# Mutating a minibinder against a Brevibacterium IrrE N-terminal-like domain protein

Target, an IrrE N-terminal-like domain-containing protein from Brevibacterium: MKNLFALAESKGIKVQEVQLRAFRGFYVKEVKIIVVSSLLNTAQKRTTLAHELGHAHYGDEAVLDQPMHEWQERRADEWAAQFLIAPQQYAEAESLHGPHPGAIAQHLNVTRELTEVWQTLIRKAA

Starting minibinder, 67 residues: DDDDDRIAKARLARIPVKFNIQATPRGGPRAQVRELFEAVRELLADDPTPELSAMLSDLESLADEIR

Predicted starting complex, target first:
Amino acid sequence: MKNLFALAESKGIKVQEVQLRAFRGFYVKEVKIIVVSSLLNTAQKRTTLAHELGHAHYGDEAVLDQPMHEWQERRADEWAAQFLIAPQQYAEAESLHGPHPGAIAQHLNVTRELTEVWQTLIRKAA
Amino acid sequence: DDDDDRIAKARLARIPVKFNIQATPRGGPRAQVRELFEAVRELLADDPTPELSAMLSDLESLADEIR
Repeated sequence: MKNLFALAESKGIKVQEVQLRAFRGFYVKEVKIIVVSSLLNTAQKRTTLAHELGHAHYGDEAVLDQPMHEWQERRADEWAAQFLIAPQQYAEAESLHGPHPGAIAQHLNVTRELTEVWQTLIRKAA
Repeated sequence: DDDDDRIAKARLARIPVKFNIQATPRGGPRAQVRELFEAVRELLADDPTPELSAMLSDLESLADEIR
């Protein structure tokens, strides 16, 4: 969390927790506020905050076009995976637990879904 | 009819775009509008700004339309 909060602060972005059931989080670009659901566990909060910071990194503008929206979401997930999961950390987790994304995610304190995003990125880079 | 329902749902989906909100939704458009309204109300109470006040007013109007 401290690297994520430091990044948010460096961009002038305020991070707040709000009880949300219909969202894991959201980013309000006009006021530079990221909201994360207080109902999430630590791995989910880390992953969600990094995802929203990915939108801030790319300067994403909300769009109605669904393919463009999905591309923005994918790009934010890929940024979050690369920010939260260093290759050395991944290799350590894989050596301990095997290539199982759930077990690796638990070791890295991120979501299973984000670990799968990271694994996909490495396959494409190979 | 079915076209009218589809148009109403499309109007509800525009809310993140209208307010330039990047969101990771887990619920339908009605739940999203209600939670955005409640969240912006909390943000406004913590830091009163004209931008948040305008968002809250528009969200309240849209929330009333979907009731």

At the site, a short binder strand pairs with the target strand around G25 and Y27. The binder's second helix covers target F23 and F26, its first helix meets the target's A62–L64 loop, and its third lies against target V28 and V31.

All structures and changes in binding described here are predictions, not measurements. Each variant is compared with the parent sequence, the best design up to that point.

## L36A and L43P

The variant with L36A and L43P ranks far worse, and no reliable complex is predicted. In the parent's second helix, L36 rests on target F23 and F26, and L43 on target Q16, I33 and V35. Alanine offers less nonpolar surface and proline disrupts helices, so either could be responsible.

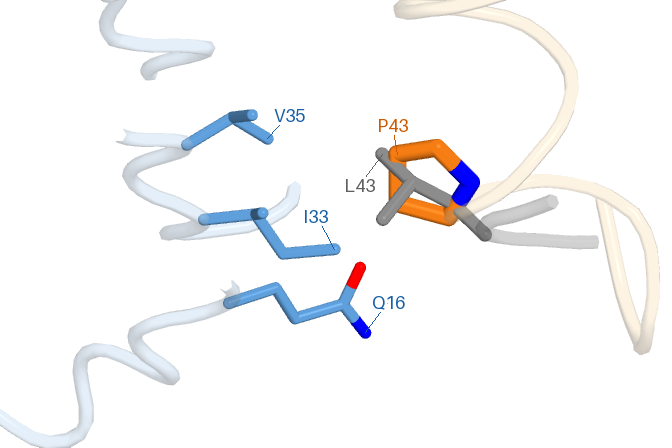
Binder L43P beside target Q16, I33 and V35, with the old side chain gray, the new one orange and target residues blue. These views use one predicted model apiece and draw its polar contacts as dashes; only those that persist from model to model count as bonds in the text.

## E35V and L36F

E35V with L36F also ranks far worse, leaving the binder's placement uncertain. Binder E35 lies along target L20–F23 and hydrogen-bonds to the backbone of R21 and A22, which a valine side chain cannot do. Phenylalanine at binder 36 might also crowd target F23 and F26.

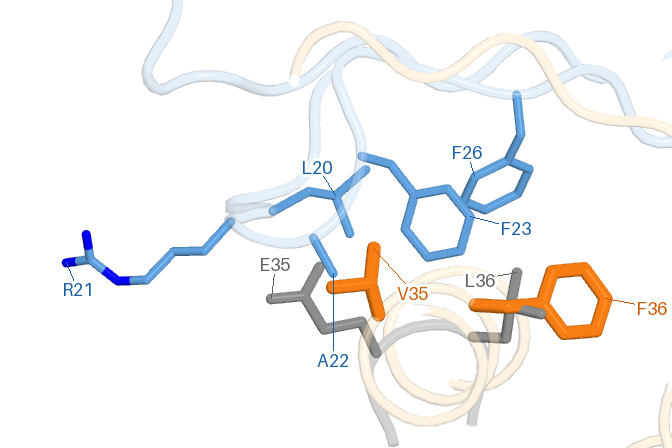
E35V and L36F overlaid on the parent pose, with target L20–F23 and F26.

## V17S and Q32E

Combining V17S and Q32E gives a far worse rank and no dependable pose. Serine puts a small polar group where the first helix meets target A62, V63 and L64. Glutamate brings a charge to the second helix beside target F23. Both may suit these largely nonpolar contacts poorly.

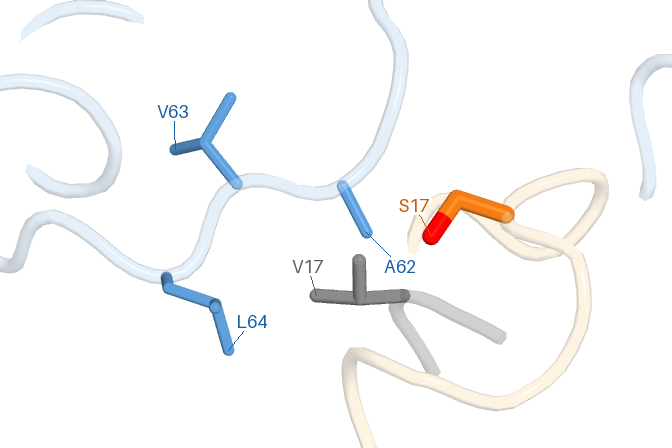
V17S with target A62, V63 and L64.

## Q22F and A23P

With Q22F and A23P, both in the binder strand, the variant ranks far better. Binder Q22 touches target H55 and hydrogen-bonds to the E61 backbone. Phenylalanine gives up that bond but keeps the backbone pairing with target Y27, and packs against Y27, K29, H55 and D60–A62. Binder P23 touches target F23, as alanine does.

The broader packing plausibly helps, though proline may also contribute by stiffening the backbone. Both mutations enter the parent sequence.

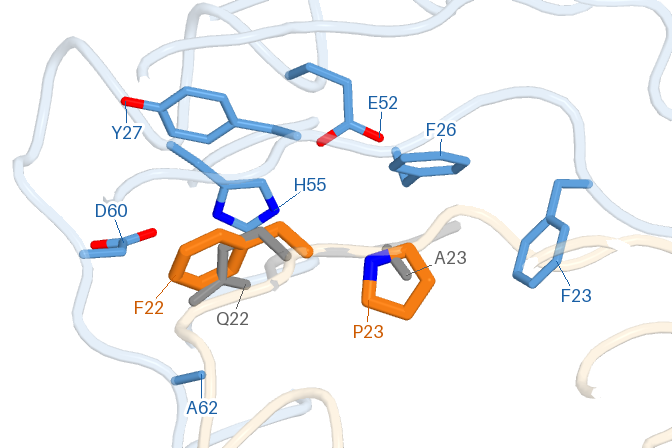
Q22F and A23P with target F23, F26, Y27, H55, D60 and A62.

## I21V, R26T and Q32R

Adding I21V, R26T and Q32R yields a variant that ranks better. In the loop after the binder strand, R26 places a positive charge near target R24. Threonine removes that likely repulsion, packs against R24 and adds hydrogen bonds to the target's R21–F23 backbone.

Binder V21 still touches target F26 and V28, and binder R32 still touches target F23. The clearest contact change is thus at position 26, although its effect is not isolated. All three mutations are carried forward.

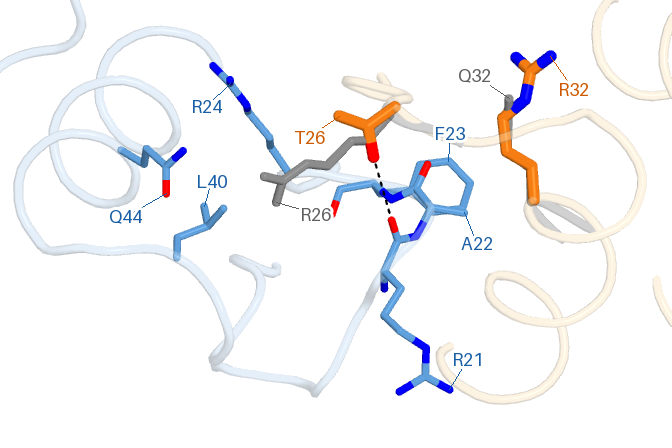
R26T and Q32R with target R21, A22, F23 and R24.

## N20G, T24F and D46A

Together, N20G, T24F and D46A rank far worse, with no trustworthy complex. Each removes a polar side chain. In the parent, loop residue N20 hydrogen-bonds to target E30, E61 and the A62 backbone, and strand residue T24 to target E52. Binder D46, in the second helix, forms a salt bridge with target K14. This variant cannot show which loss matters.

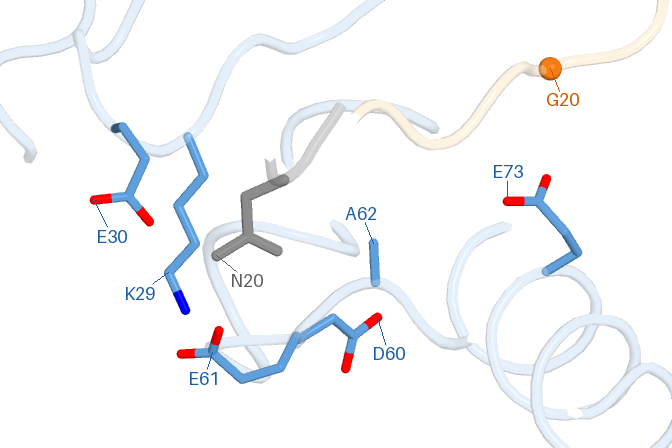
N20G overlaid on the parent pose, with target K29, E30, E61 and A62.

## P16A, N20G and T24F

P16A, N20G and T24F produce a variant that ranks better. Binder G20 keeps only its backbone hydrogen bond to target K29. Binder F24 loses the bond to target E52 but preserves the pairing with R24 and G25, and its ring reaches T48 and H51 on a target helix. Like the proline it replaces, A16 in the first helix only grazes target A62.

The new aromatic packing may outweigh the lost polar bonds. Since N20G and T24F are tolerated here, D46A becomes the suspect in the previous variant, although P16A also differs between them. This variant becomes the parent sequence.

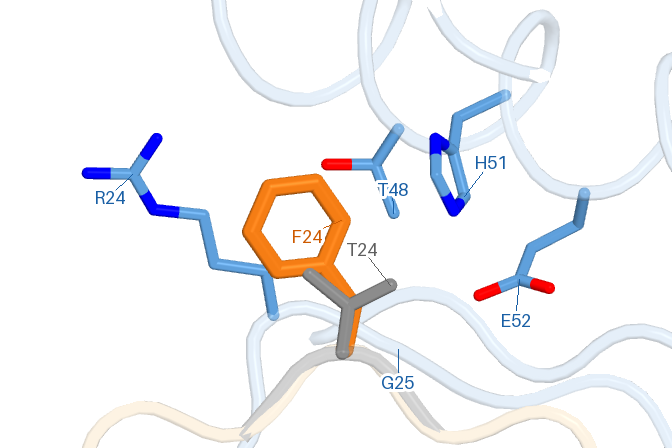
T24F with target R24, G25, T48, H51 and E52.

## R14F and E35Y

The R14F and E35Y variant ranks far worse and cannot be placed with confidence. Binder R14, in the first helix, hardly reaches target L64. Binder E35 is much more involved, and a bulky tyrosine is unlikely to reproduce its hydrogen bonds to the target's R21 and A22 backbone. That reading also fits E35V, but neither substitution is tested alone.

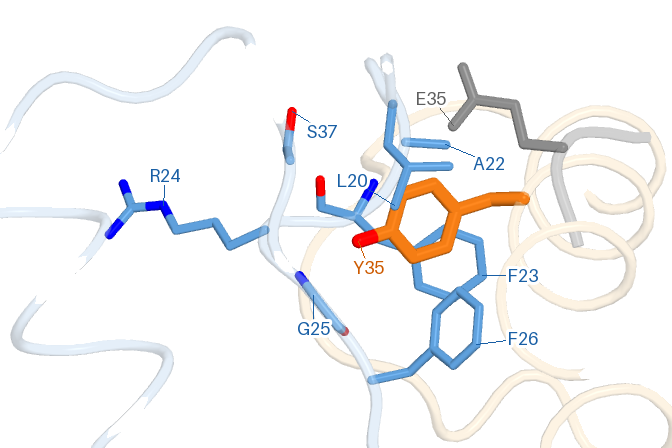
E35Y overlaid on the parent pose, with target L20, A22, F23 and F26.

## A13V, F22Y and P23W

A far worse rank follows A13V, F22Y and P23W, and the pose is unresolved. Binder A13, in the first helix, only brushes target L64. In the binder strand, tyrosine adds a hydroxyl to a ring already surrounded by target Y27, H55 and D60–A62, while tryptophan adds much bulk beside target F23. Crowding at either position could disturb strand pairing.

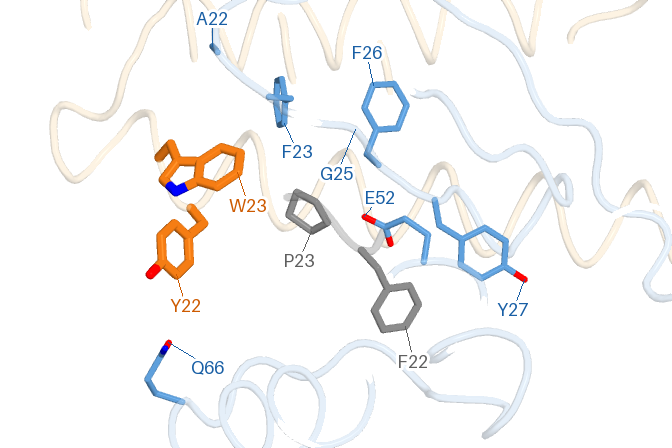
F22Y and P23W overlaid on the parent pose, with target F23, G25, F26, Y27 and E52.

## V17Y and F24Y

V17Y with F24Y ranks about the same, so the parent sequence stays. Binder Y17 meets the same target A62–L64 stretch as valine, suggesting room for a larger residue. Binder Y24 keeps the strand pairing and its contacts with target R24 and H51, but loses T48. The added hydroxyl brings no evident benefit.

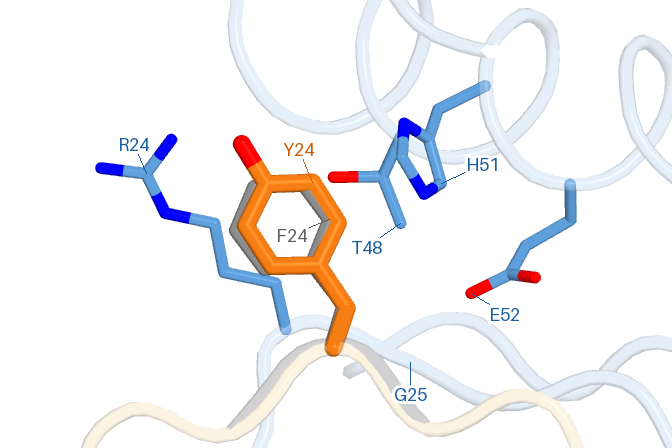
F24Y with target R24, G25, T48, H51 and E52.

## V17A, F19H and F37A

The rank is essentially unchanged by V17A, F19H and F37A, and none is kept. Binder A17 loses target A62 but retains V63 and L64. At the end of the first helix, H19 loses the backbone hydrogen bond to target E30 and only skims V28 and E30. Binder position 37 has no persistent target contact before or after. These positions appear forgiving.

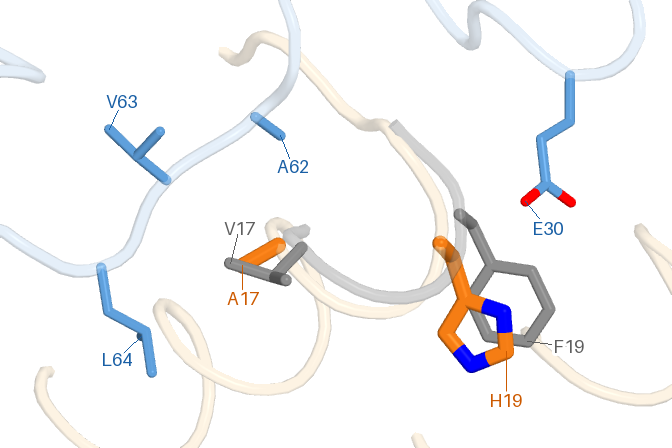
V17A and F19H with target E30, A62, V63 and L64.

## F24L, L36R and A39V

With F24L, L36R and A39V, the variant ranks far worse and lacks a credible pose. Leucine removes the binder ring that reaches target T48 and H51. Arginine puts a charge in the binder's nonpolar contact with target F23 and F26, and valine enlarges binder position 39, which already touches target F26. Any of these could contribute.

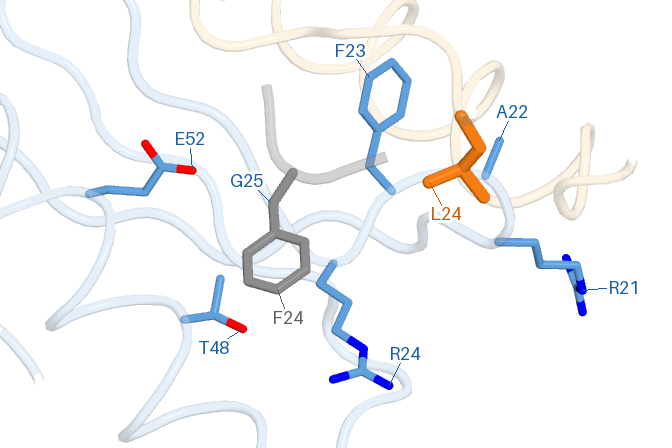
F24L overlaid on the parent pose, with target R24, G25, T48 and E52.

## R14F, F24W and G27V

R14F, F24W and G27V likewise rank far worse, with no well-defined complex. Tryptophan may be too large beside target T48 and H51. Binder G27 makes a backbone hydrogen bond to target A22, and valine may prevent the loop shape this requires. R14F appears in both this and an earlier far worse variant, so it remains a suspect despite its marginal contact.

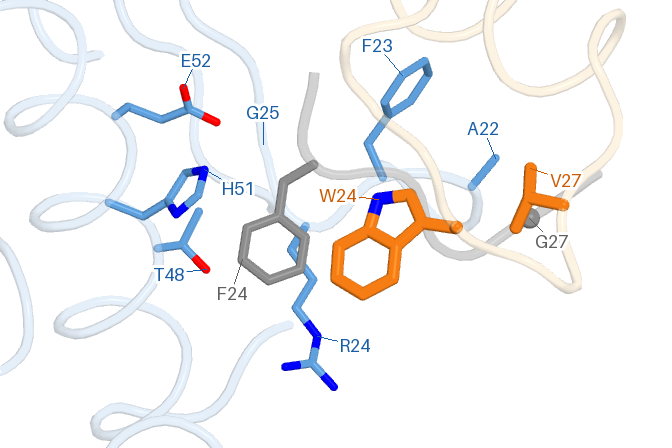
F24W and G27V overlaid on the parent pose, with target A22, R24, T48 and H51.

## A13V, R32Q and L36M

A13V, R32Q and L36M leave the rank about level and are not adopted. Binder V13 now packs against target L64, Q32 still touches target F23, and flexible, nonpolar M36 covers target F23 and F26 as leucine does. Unless these effects cancel, arginine at binder 32 is dispensable, and A13V is unlikely to explain the earlier drop with F22Y and P23W.

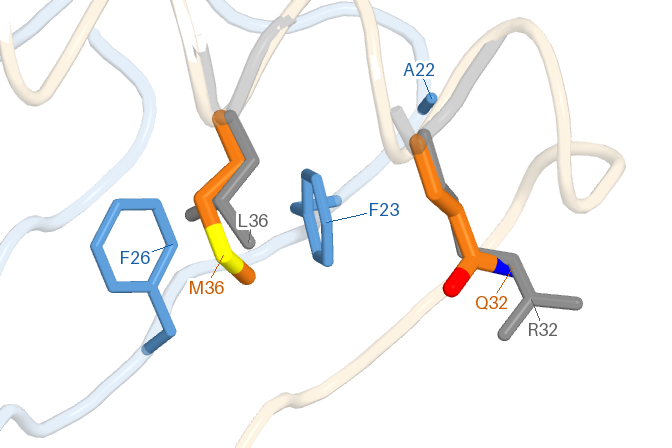
L36M and R32Q with target A22, F23 and F26.

## F19Y and L36V

The variant carrying F19Y and L36V ranks much like the parent sequence, which is retained. Binder Y19 preserves the backbone hydrogen bond to target E30. The shorter binder V36 keeps target F23 but no longer reaches F26. Full coverage of both rings from this position therefore seems unnecessary.

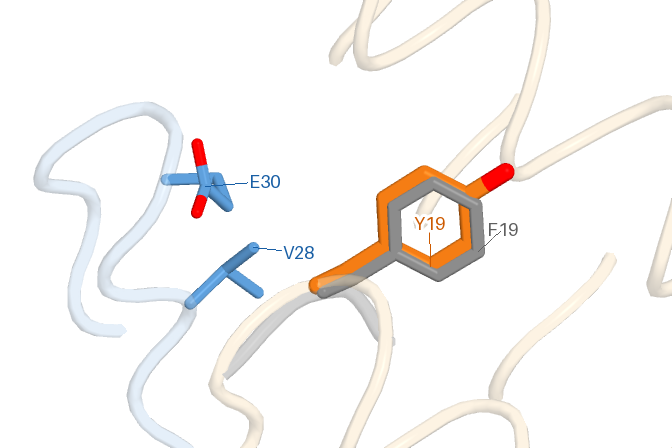
F19Y with target V28 and E30.

## F22M, T26M and A39Y

F22M, T26M and A39Y rank far worse, and the predicted placement is unreliable. At binder 22, methionine replaces the flat ring packed against target Y27 and H55. At binder 26, it removes the hydroxyl available to the target's R21–F23 backbone. Tyrosine at binder 39 may collide with target F26. These effects cannot be separated.

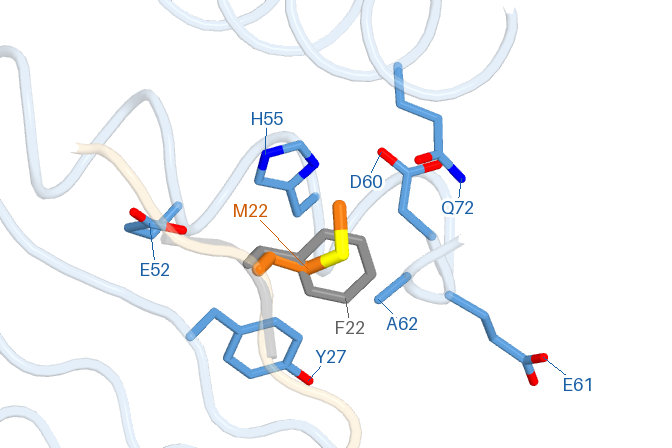
F22M overlaid on the parent pose, with target Y27, H55, D60, E61 and A62.

## The final design

Best sequence overall: DDDDDRIAKARLARIAVKFGVFPFPTGGPRARVRELFEAVRELLADDPTPELSAMLSDLESLADEIR

It carries P16A, N20G, I21V, Q22F, A23P, T24F, R26T and Q32R. It ranks far better than the starting design, and its interface is predicted with confidence.

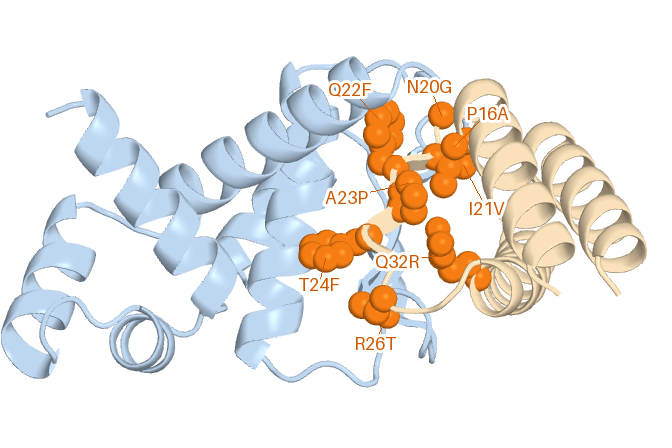
The final complex, with the target pale blue, the binder pale orange and side chains that differ from the start as orange spheres.

## What this target wants from a binder

The predictions favor a binder strand paired with target R24, G25 and Y27 and carrying aromatic side chains. Phenylalanine at binder 22 packs against target Y27, H55 and D60–A62. Phenylalanine at binder 24 reaches target T48 and H51, with tyrosine tolerated. Between them, compact proline fits beside target F23.

Along the target's R21–F23 backbone, the models favor hydrogen-bonding partners: binder T26, G27 and E35. A neutral residue at binder 26 also avoids a like charge near target R24.

Target F23 and F26 appear to suit a medium aliphatic residue at binder 36 (leucine, methionine or valine) and a small alanine at 39. Binder L43 covers target I33 and V35. An acidic residue near target K14 seems worth keeping, though the final model makes that salt bridge through binder D47 rather than D46. Binder positions 13, 17, 19 and 37 allow some variation.

The predictions argue for caution with proline in the second helix, replacement of binder E35, and extra bulk at binder 23, 27 or 39. Each appears only alongside other mutations, so these warnings are inferences.